User: What surface does this antibody Fv cover on its target, a DUF2789 domain-containing protein?

Target: MDTSKHTFSTLFQQLGLAADSDSIEDFIVRYSPLPSEVALQDAPFWSDSQAQFLEEGLEDDSDWAEIIDELDARMRH

Starting design: VH: QVQLVQSGAEVKKPGASVKVSCKGSGYNFAQAVIHWVRQAPGQRLEWIGEILIKYLIPKYNQKFKGRVTLTVDISASTAYMELSSLRSEDTAVYYCARMVKTRYSFSSIWGQGTLVTVSS VL: DVVMTQSPLSLPVTPGEPASISCRSSQSIRRSYSLRRLNWYLQKPGQSPQLLIYGASNRASGVPDRFSGSGSGTDFTLKISRVEAEDVGVYYCMQYTPSSYTFGQGTKVEIK

The two are predicted to dock like this:
Amino acid sequence: MDTSKHTFSTLFQQLGLAADSDSIEDFIVRYSPLPSEVALQDAPFWSDSQAQFLEEGLEDDSDWAEIIDELDARMRH
Amino acid sequence: QVQLVQSGAEVKKPGASVKVSCKGSGYNFAQAVIHWVRQAPGQRLEWIGEILIKYLIPKYNQKFKGRVTLTVDISASTAYMELSSLRSEDTAVYYCARMVKTRYSFSSIWGQGTLVTVSS
Amino acid sequence: DVVMTQSPLSLPVTPGEPASISCRSSQSIRRSYSLRRLNWYLQKPGQSPQLLIYGASNRASGVPDRFSGSGSGTDFTLKISRVEAEDVGVYYCMQYTPSSYTFGQGTKVEIK
């Protein structure tokens, strides 16, 4: 059985960030709300490699698109 | 009616610094991204950097790292670009631009440009 | 670093005739959702650059429909179906990433 559904924890691990629930919440709170003039992957707090991963993860074929969209939504509030 | 108005032309000697201002109106300045771009005489446009005002986080073209500083004064709705250790090659028109990059669109509005001349 | 190469660099045209400008990138241009990270700008004499086309093919607000953009991968084209006198100036393609913006050399369009 494929158990590779992505969560915020697996997303943050992939980004090389602390992936425990408190660290994830602290990150979201620190940078929210992200301005409407800025796409998530264009935000200045990503490294170049993190931004590229997010951009590629939003492509139609990516397993990551759903969880990245969920992060985007969480960061607009 | 978004508008960016830049400071006037400057003449500088090699080794000096210049600080160009860019005053914005007609949009939410505190939420904006302001870019800086220059154009030397007869040359292509060259990106200097950007600052996302909400976070006060600049990004710089590596060519200018160490010589450029981007800052803002939110109460004055004004962005600044300071370029240090000027050389004759830095003679150019310097533009500020507000750029909006969403999932669905891109838009930009540019200031009128500021000529900076570096000569001895 | 992505290098943007335009051709031709100079394009004299007769009013009413079509014009076509090519832009080639050294690397495939990435896409954010449905928008390619490629824009076209016009800098009219004595003016600041103005956005014409974003996402390779979308006209910016207020841009006449005689301007169109196309392309993908590394090869992009701006077309003007019927050049008017007000279209003179230098046309630039630009690609961008989250941390870098790179312009082509420019194509000077002028009336002959």

Model: VH covers a largely nonpolar patch around target P35, V38 and P44, along with nearby E37. VL faces an acidic stretch that includes target D42, D48 and E55. Numbering is sequential along each chain. All structures and binding outcomes here are computed predictions, not measurements. Each mutant is compared with the parent, the best design so far.

User: What happens with VH R to N at position 103 and VL R to K at position 37?

Model: VH R103 forms salt bridges with target D69 and D72, and VL R37 with D42 and E55. Predicted binding is essentially unchanged, so the parent stays. Lysine preserves its predecessor's bridges, while asparagine hydrogen-bonds to target Q41, perhaps offsetting the lost charge.

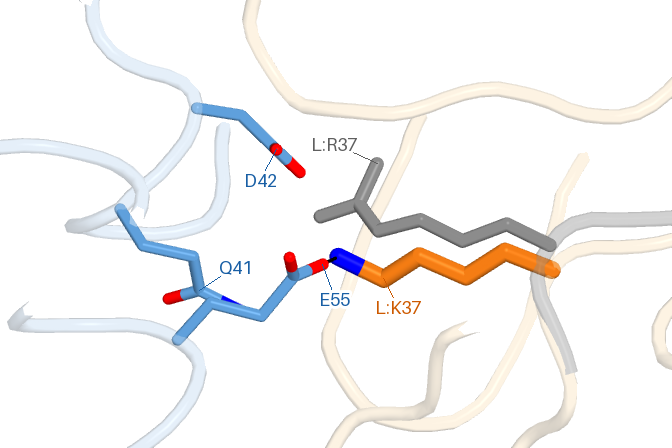
VL R (gray) to K (orange) at position 37, with target Q41, D42 and E55 in blue. The close-ups each come from a single predicted structure, whose polar contacts are dashed; a bond that most other predictions lack is treated as absent in the text.

User: And VH V to N at position 33 with K to W at position 59?

Model: The valine grazes target E37 and V38, and the lysine rests on P44. Predicted affinity is much lower. No reliable pose emerges to explain why.

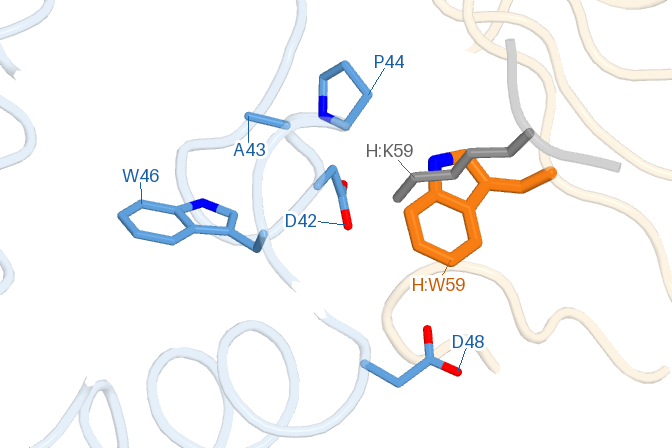
VH K to W at position 59, near target P44, W46 and D48.

User: VH R to W at position 98, with VL S to G at position 99?

Model: The arginine pairs with target E37, and the serine hydrogen-bonds to D48. The calculation disfavors this mutant. Both replacements merely brush those acids, suggesting that the lost polar bonds matter.

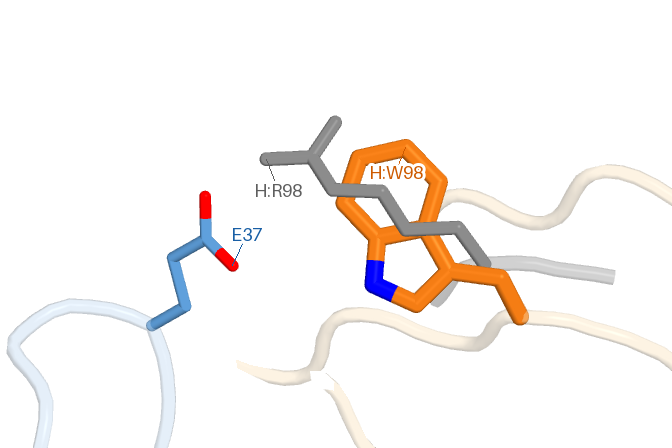
VH R to W at position 98, beside target E37.

User: What about VH Y to Q at position 55 and VL P to R at position 98?

Model: The tyrosine bonds to the backbone of target Y31 and lies against Y31, L34, P35, P44 and F45. The proline touches target A51. Predicted binding is reduced. Glutamine bonds to the target's P33 backbone but loses the ring's broad packing, a likely cost, and arginine only skims the surface.

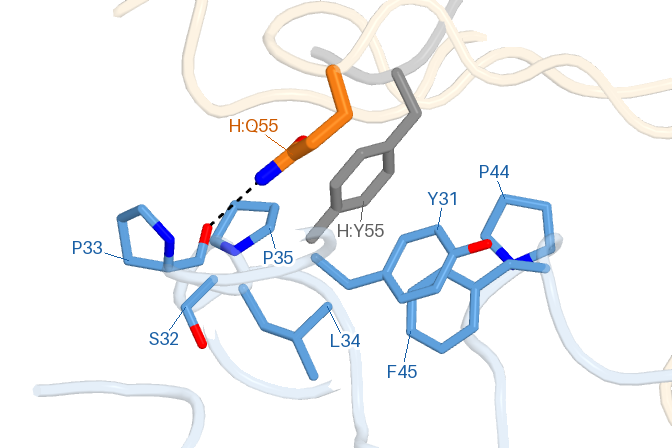
VH Y to Q at position 55, among target Y31, P33, P35 and P44.

User: VH R to N at position 98, plus VL R to Q at position 37?

Model: VH R98 pairs with target E37, and VL R37 with D42 and E55. The change is predicted to be very damaging. The pose is uncertain, but removing positive charges opposite these acids is a plausible cause.

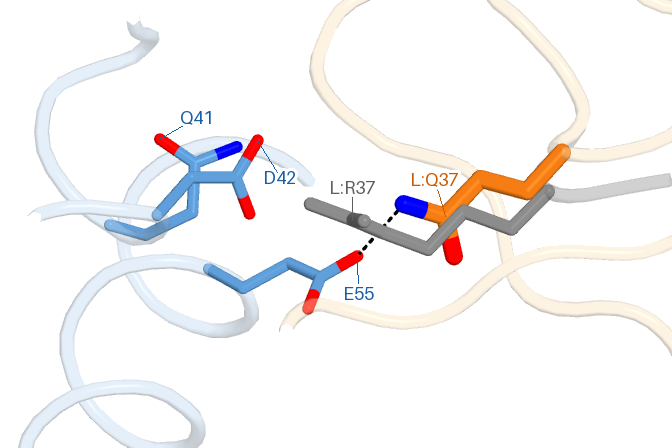
VL R to Q at position 37, near target D42 and E55.

User: Suppose VH R to N at position 98 comes with VL R to N at position 30?

Model: These arginines bridge to target E37 and E56, respectively. Predicted affinity is lower. Neither asparagine holds a lasting contact, probably because it is short and uncharged.

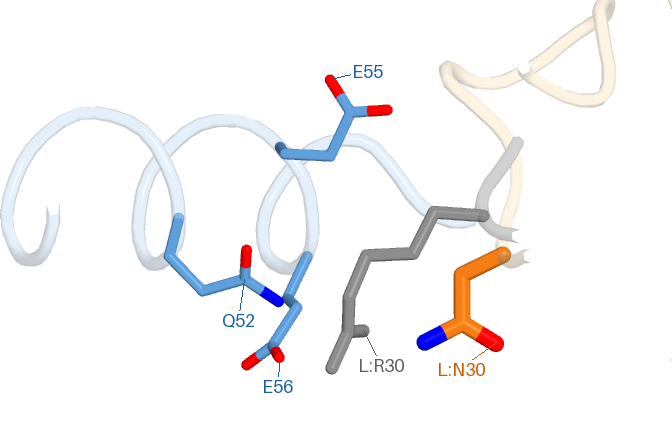
VL R to N at position 30, near target E55 and E56.

User: How about VH K to R at position 59 and R to Y at position 98?

Model: The old residues meet target P44 and E37, respectively. The pair is predicted to be tolerated, without displacing the parent. Tyrosine packs against and hydrogen-bonds to target E37, while arginine bonds to the backbone of A43, P44 and W46. These contacts may compensate for the salt bridge.

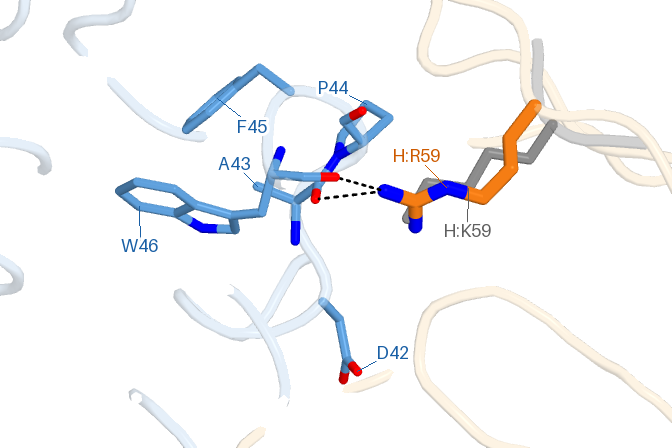
VH K to R at position 59, beside target A43, P44 and W46.

User: VH Y to T at position 55, with VL R to P at position 37?

Model: The tyrosine covers the nonpolar patch, and the arginine bridges target D42 and E55. Predicted binding is sharply reduced. There is no dependable pose, though losing both ring and charge could explain the drop.

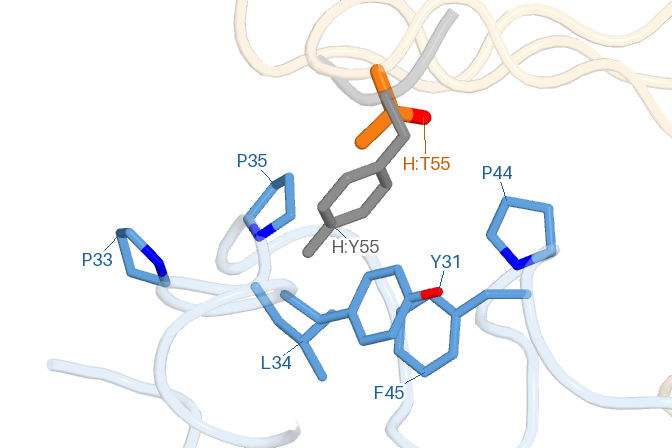
VH Y to T at position 55, among target Y31, P35, P44 and F45.

User: And VL R to S at position 37 with P to A at position 98?

Model: The arginine engages target D42 and E55, and the proline A51. This mutant is strongly disfavored by the calculation. Its placement is unresolved, but the missing charge is again a suspect.

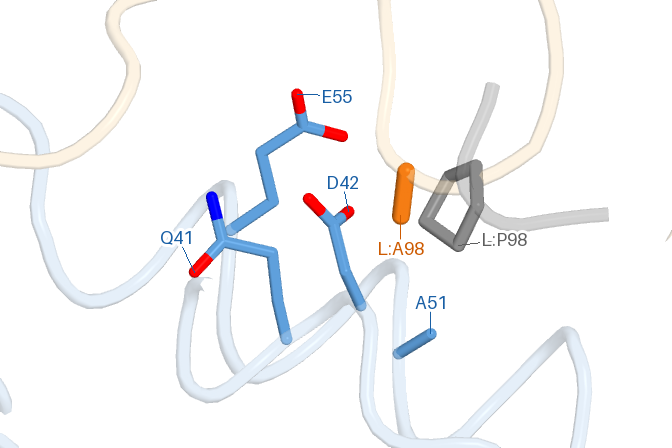
VL P to A at position 98, near target D42, A51 and E55.

User: VH K to H at position 54, plus VL Y to R at position 33?

Model: The lysine touches target P33 and P35 and bonds to the P33 backbone, while the tyrosine leans on L58. Predicted affinity is about the same, and the parent stays. The binder shifts, with histidine on target P35 and arginine on A65. New contacts elsewhere may balance those lost.

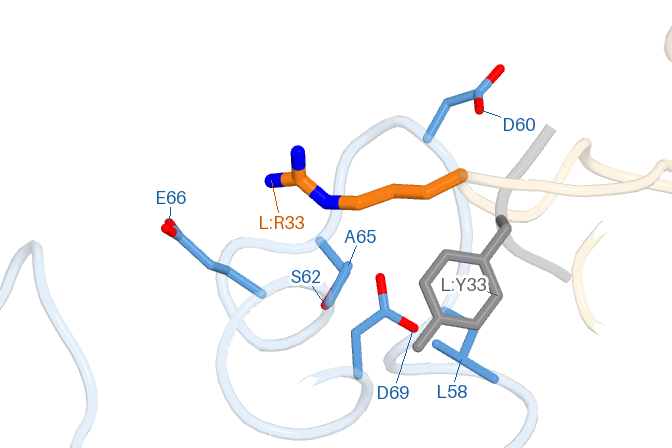
VL Y to R at position 33, near target L58 and A65, with the parent overlaid on the new pose.

User: What of VH Y to W at position 55 and VL R to P at position 31?

Model: The tyrosine spans the patch from target Y31 to F45, whereas the arginine only grazes E55 and E59. The combination is predicted to weaken binding. Tryptophan still packs against the patch but loses target Y31 and F45. It may fit less well, or proline may distort its loop.

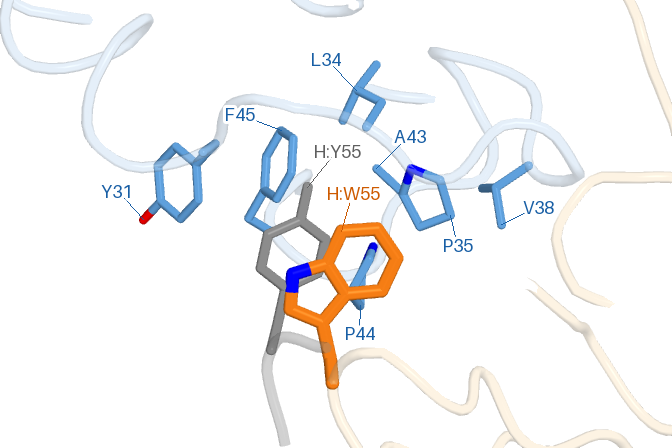
VH Y to W at position 55, among target Y31, P35, V38 and P44.

User: VH I to M at position 57, with R to L at position 103?

Model: The isoleucine sits on target P44, and the arginine pairs with D69 and D72. Predicted affinity is lower, with no trustworthy pose. Leucine may suit this polar site less well than arginine or asparagine.

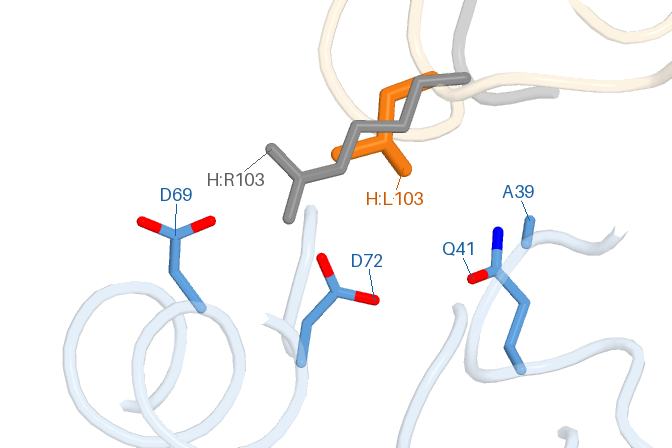
VH R to L at position 103, near target Q41, D69 and D72.

User: And VH K to G at position 59 with VL R to L at position 30?

Model: The lysine touches target P44, and the arginine bridges to E56. Predicted binding is roughly unchanged, so the parent remains. Neither replacement keeps a stable contact, but the binder shifts and VH Q31 bonds to the backbone of target S36 and E37, possibly compensating.

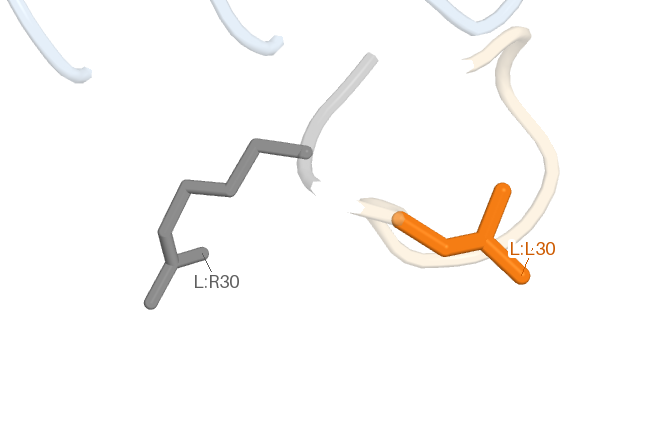
VL R to L at position 30, with the parent overlaid on the new pose and no target residue close enough to draw.

User: VH K to R at position 101, plus VL R to K at position 30?

Model: VH K101 makes backbone-to-backbone bonds with target E37 and A39 and touches D42. VL R30 pairs with target E56. The calculation disfavors the swap. VH R101 gains bridges to target D42 and E55, but VL R37 loses its bridge to D42, and VL K30 makes none. The arginines may compete for the same acid.

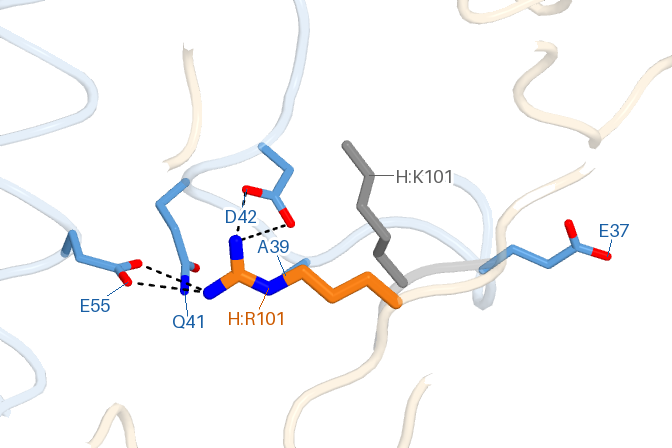
VH K to R at position 101, with target E37, A39, D42 and E55.

User: What about VH S to Y at position 105 and VL P to H at position 98?

Model: The serine has no lasting target contact, and the proline touches target A51. Predicted binding is improved, and this mutant becomes the parent. Histidine lies against target D42, D48 and A51, and VH T102 now meets E37. The histidine's broader packing may help, though tyrosine, which stays off the target, could act indirectly.

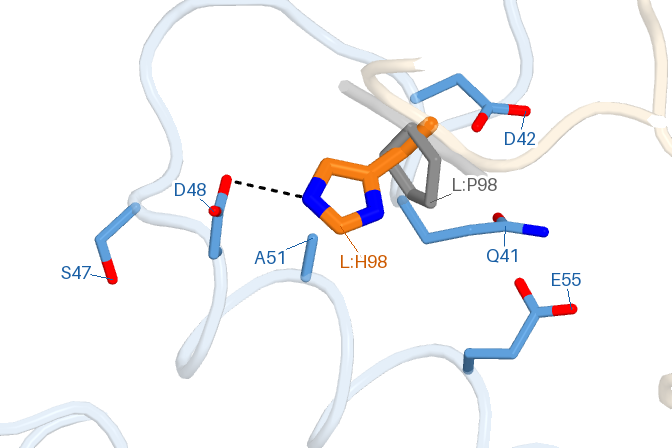
VL P to H at position 98, beside target D42, D48 and A51.

User: VH L to R at position 52, with R to Q at position 98?

Model: The leucine rests on target V38 and P44, and the arginine pairs with E37. Predicted affinity is far lower. The pose is unreliable, but putting charge on a nonpolar patch and removing it beside an acid could both hurt.

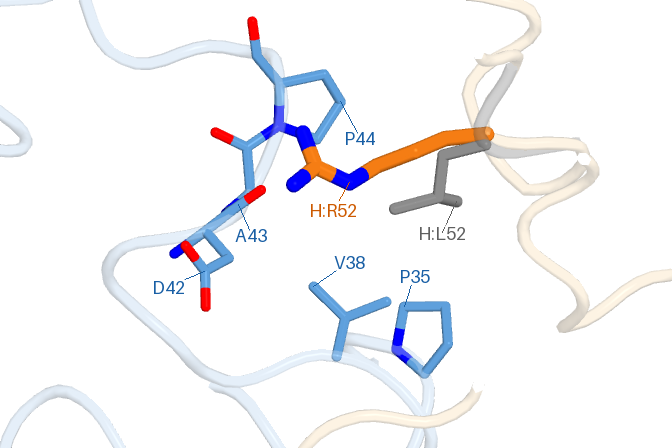
VH L to R at position 52, laid onto the parent's pose near target V38 and P44.

User: And VH L to F at position 52 with VL Y to F at position 101?

Model: The leucine contacts target V38 and P44, while the tyrosine has no persistent target contact. The pair is predicted to strengthen binding and is carried into the parent. VH F52 meets the same residues, perhaps filling the space better, and VL F101 stays off the target. The contacts do not settle which mutation helps.

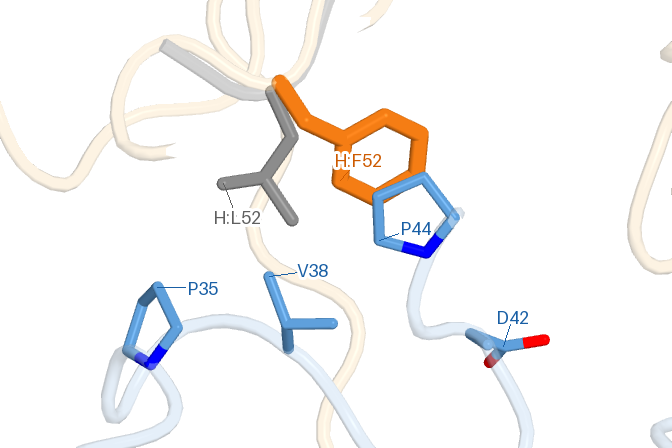
VH L to F at position 52, beside target V38 and P44.

User: VH K to V at position 101, plus VL H to R at position 98?

Model: The lysine bonds through its backbone to target E37 and A39 and touches D42. In this parent, the histidine rests on target A51. Predicted binding is greatly reduced. Valine keeps the backbone bonds but loses target D42, while arginine gains contacts, including a bridge to D48. Those gains leave the drop poorly explained, though losing the lysine may contribute.

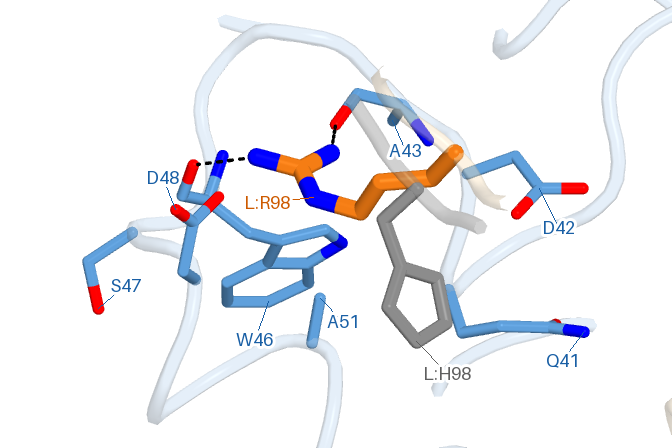
VL H to R at position 98, among target D42, W46, D48 and A51.

User: Which design comes out best overall?

Model: It combines VH L to F at position 52 and S to Y at position 105 with VL P to H at position 98 and Y to F at position 101. Its predicted affinity is much higher than the starting design's, with moderate confidence in the modeled interface.

Final design: VH: QVQLVQSGAEVKKPGASVKVSCKGSGYNFAQAVIHWVRQAPGQRLEWIGEIFIKYLIPKYNQKFKGRVTLTVDISASTAYMELSSLRSEDTAVYYCARMVKTRYYFSSIWGQGTLVTVSS VL: DVVMTQSPLSLPVTPGEPASISCRSSQSIRRSYSLRRLNWYLQKPGQSPQLLIYGASNRASGVPDRFSGSGSGTDFTLKISRVEAEDVGVYYCMQYTHSSFTFGQGTKVEIK

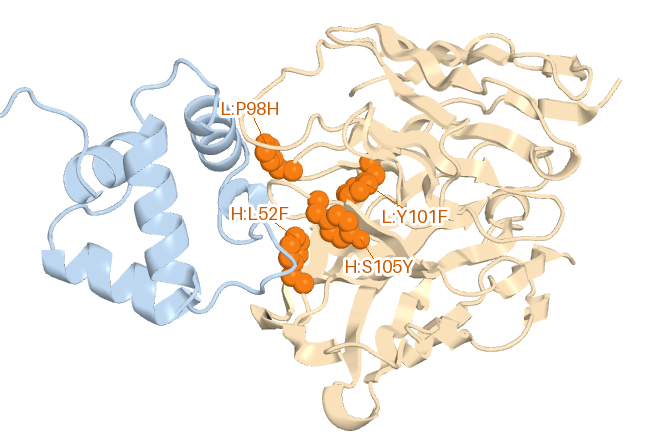
The final complex, with the target pale blue, the binder pale orange and the changed side chains as orange spheres.

User: So what does this target want from a binder?

Model: Because the mutations come in pairs, single-position preferences are inferences. The predictions favor aromatic packing on the patch around target P35, V38 and P44, through VH F52 and Y55, with the tyrosine also bonding to the target's Y31 backbone.

They favor complementary partners for the acids: arginine or lysine at VL 37 for target D42 and E55, and arginine, or possibly a hydrogen-bonding tyrosine, at VH 98 for target E37. Lysine appears to suit VH 101, whose backbone pairs with the target's, and histidine suits VL 98 beside target A51. VH 59 and VL 30 look more negotiable.

The calculation disfavors mutants that replace VH Y55 or K101, neutralize VL 37, or put arginine at VH 52 or VL 98. Even on this acidic target, positive charge is predicted to help only where it fits.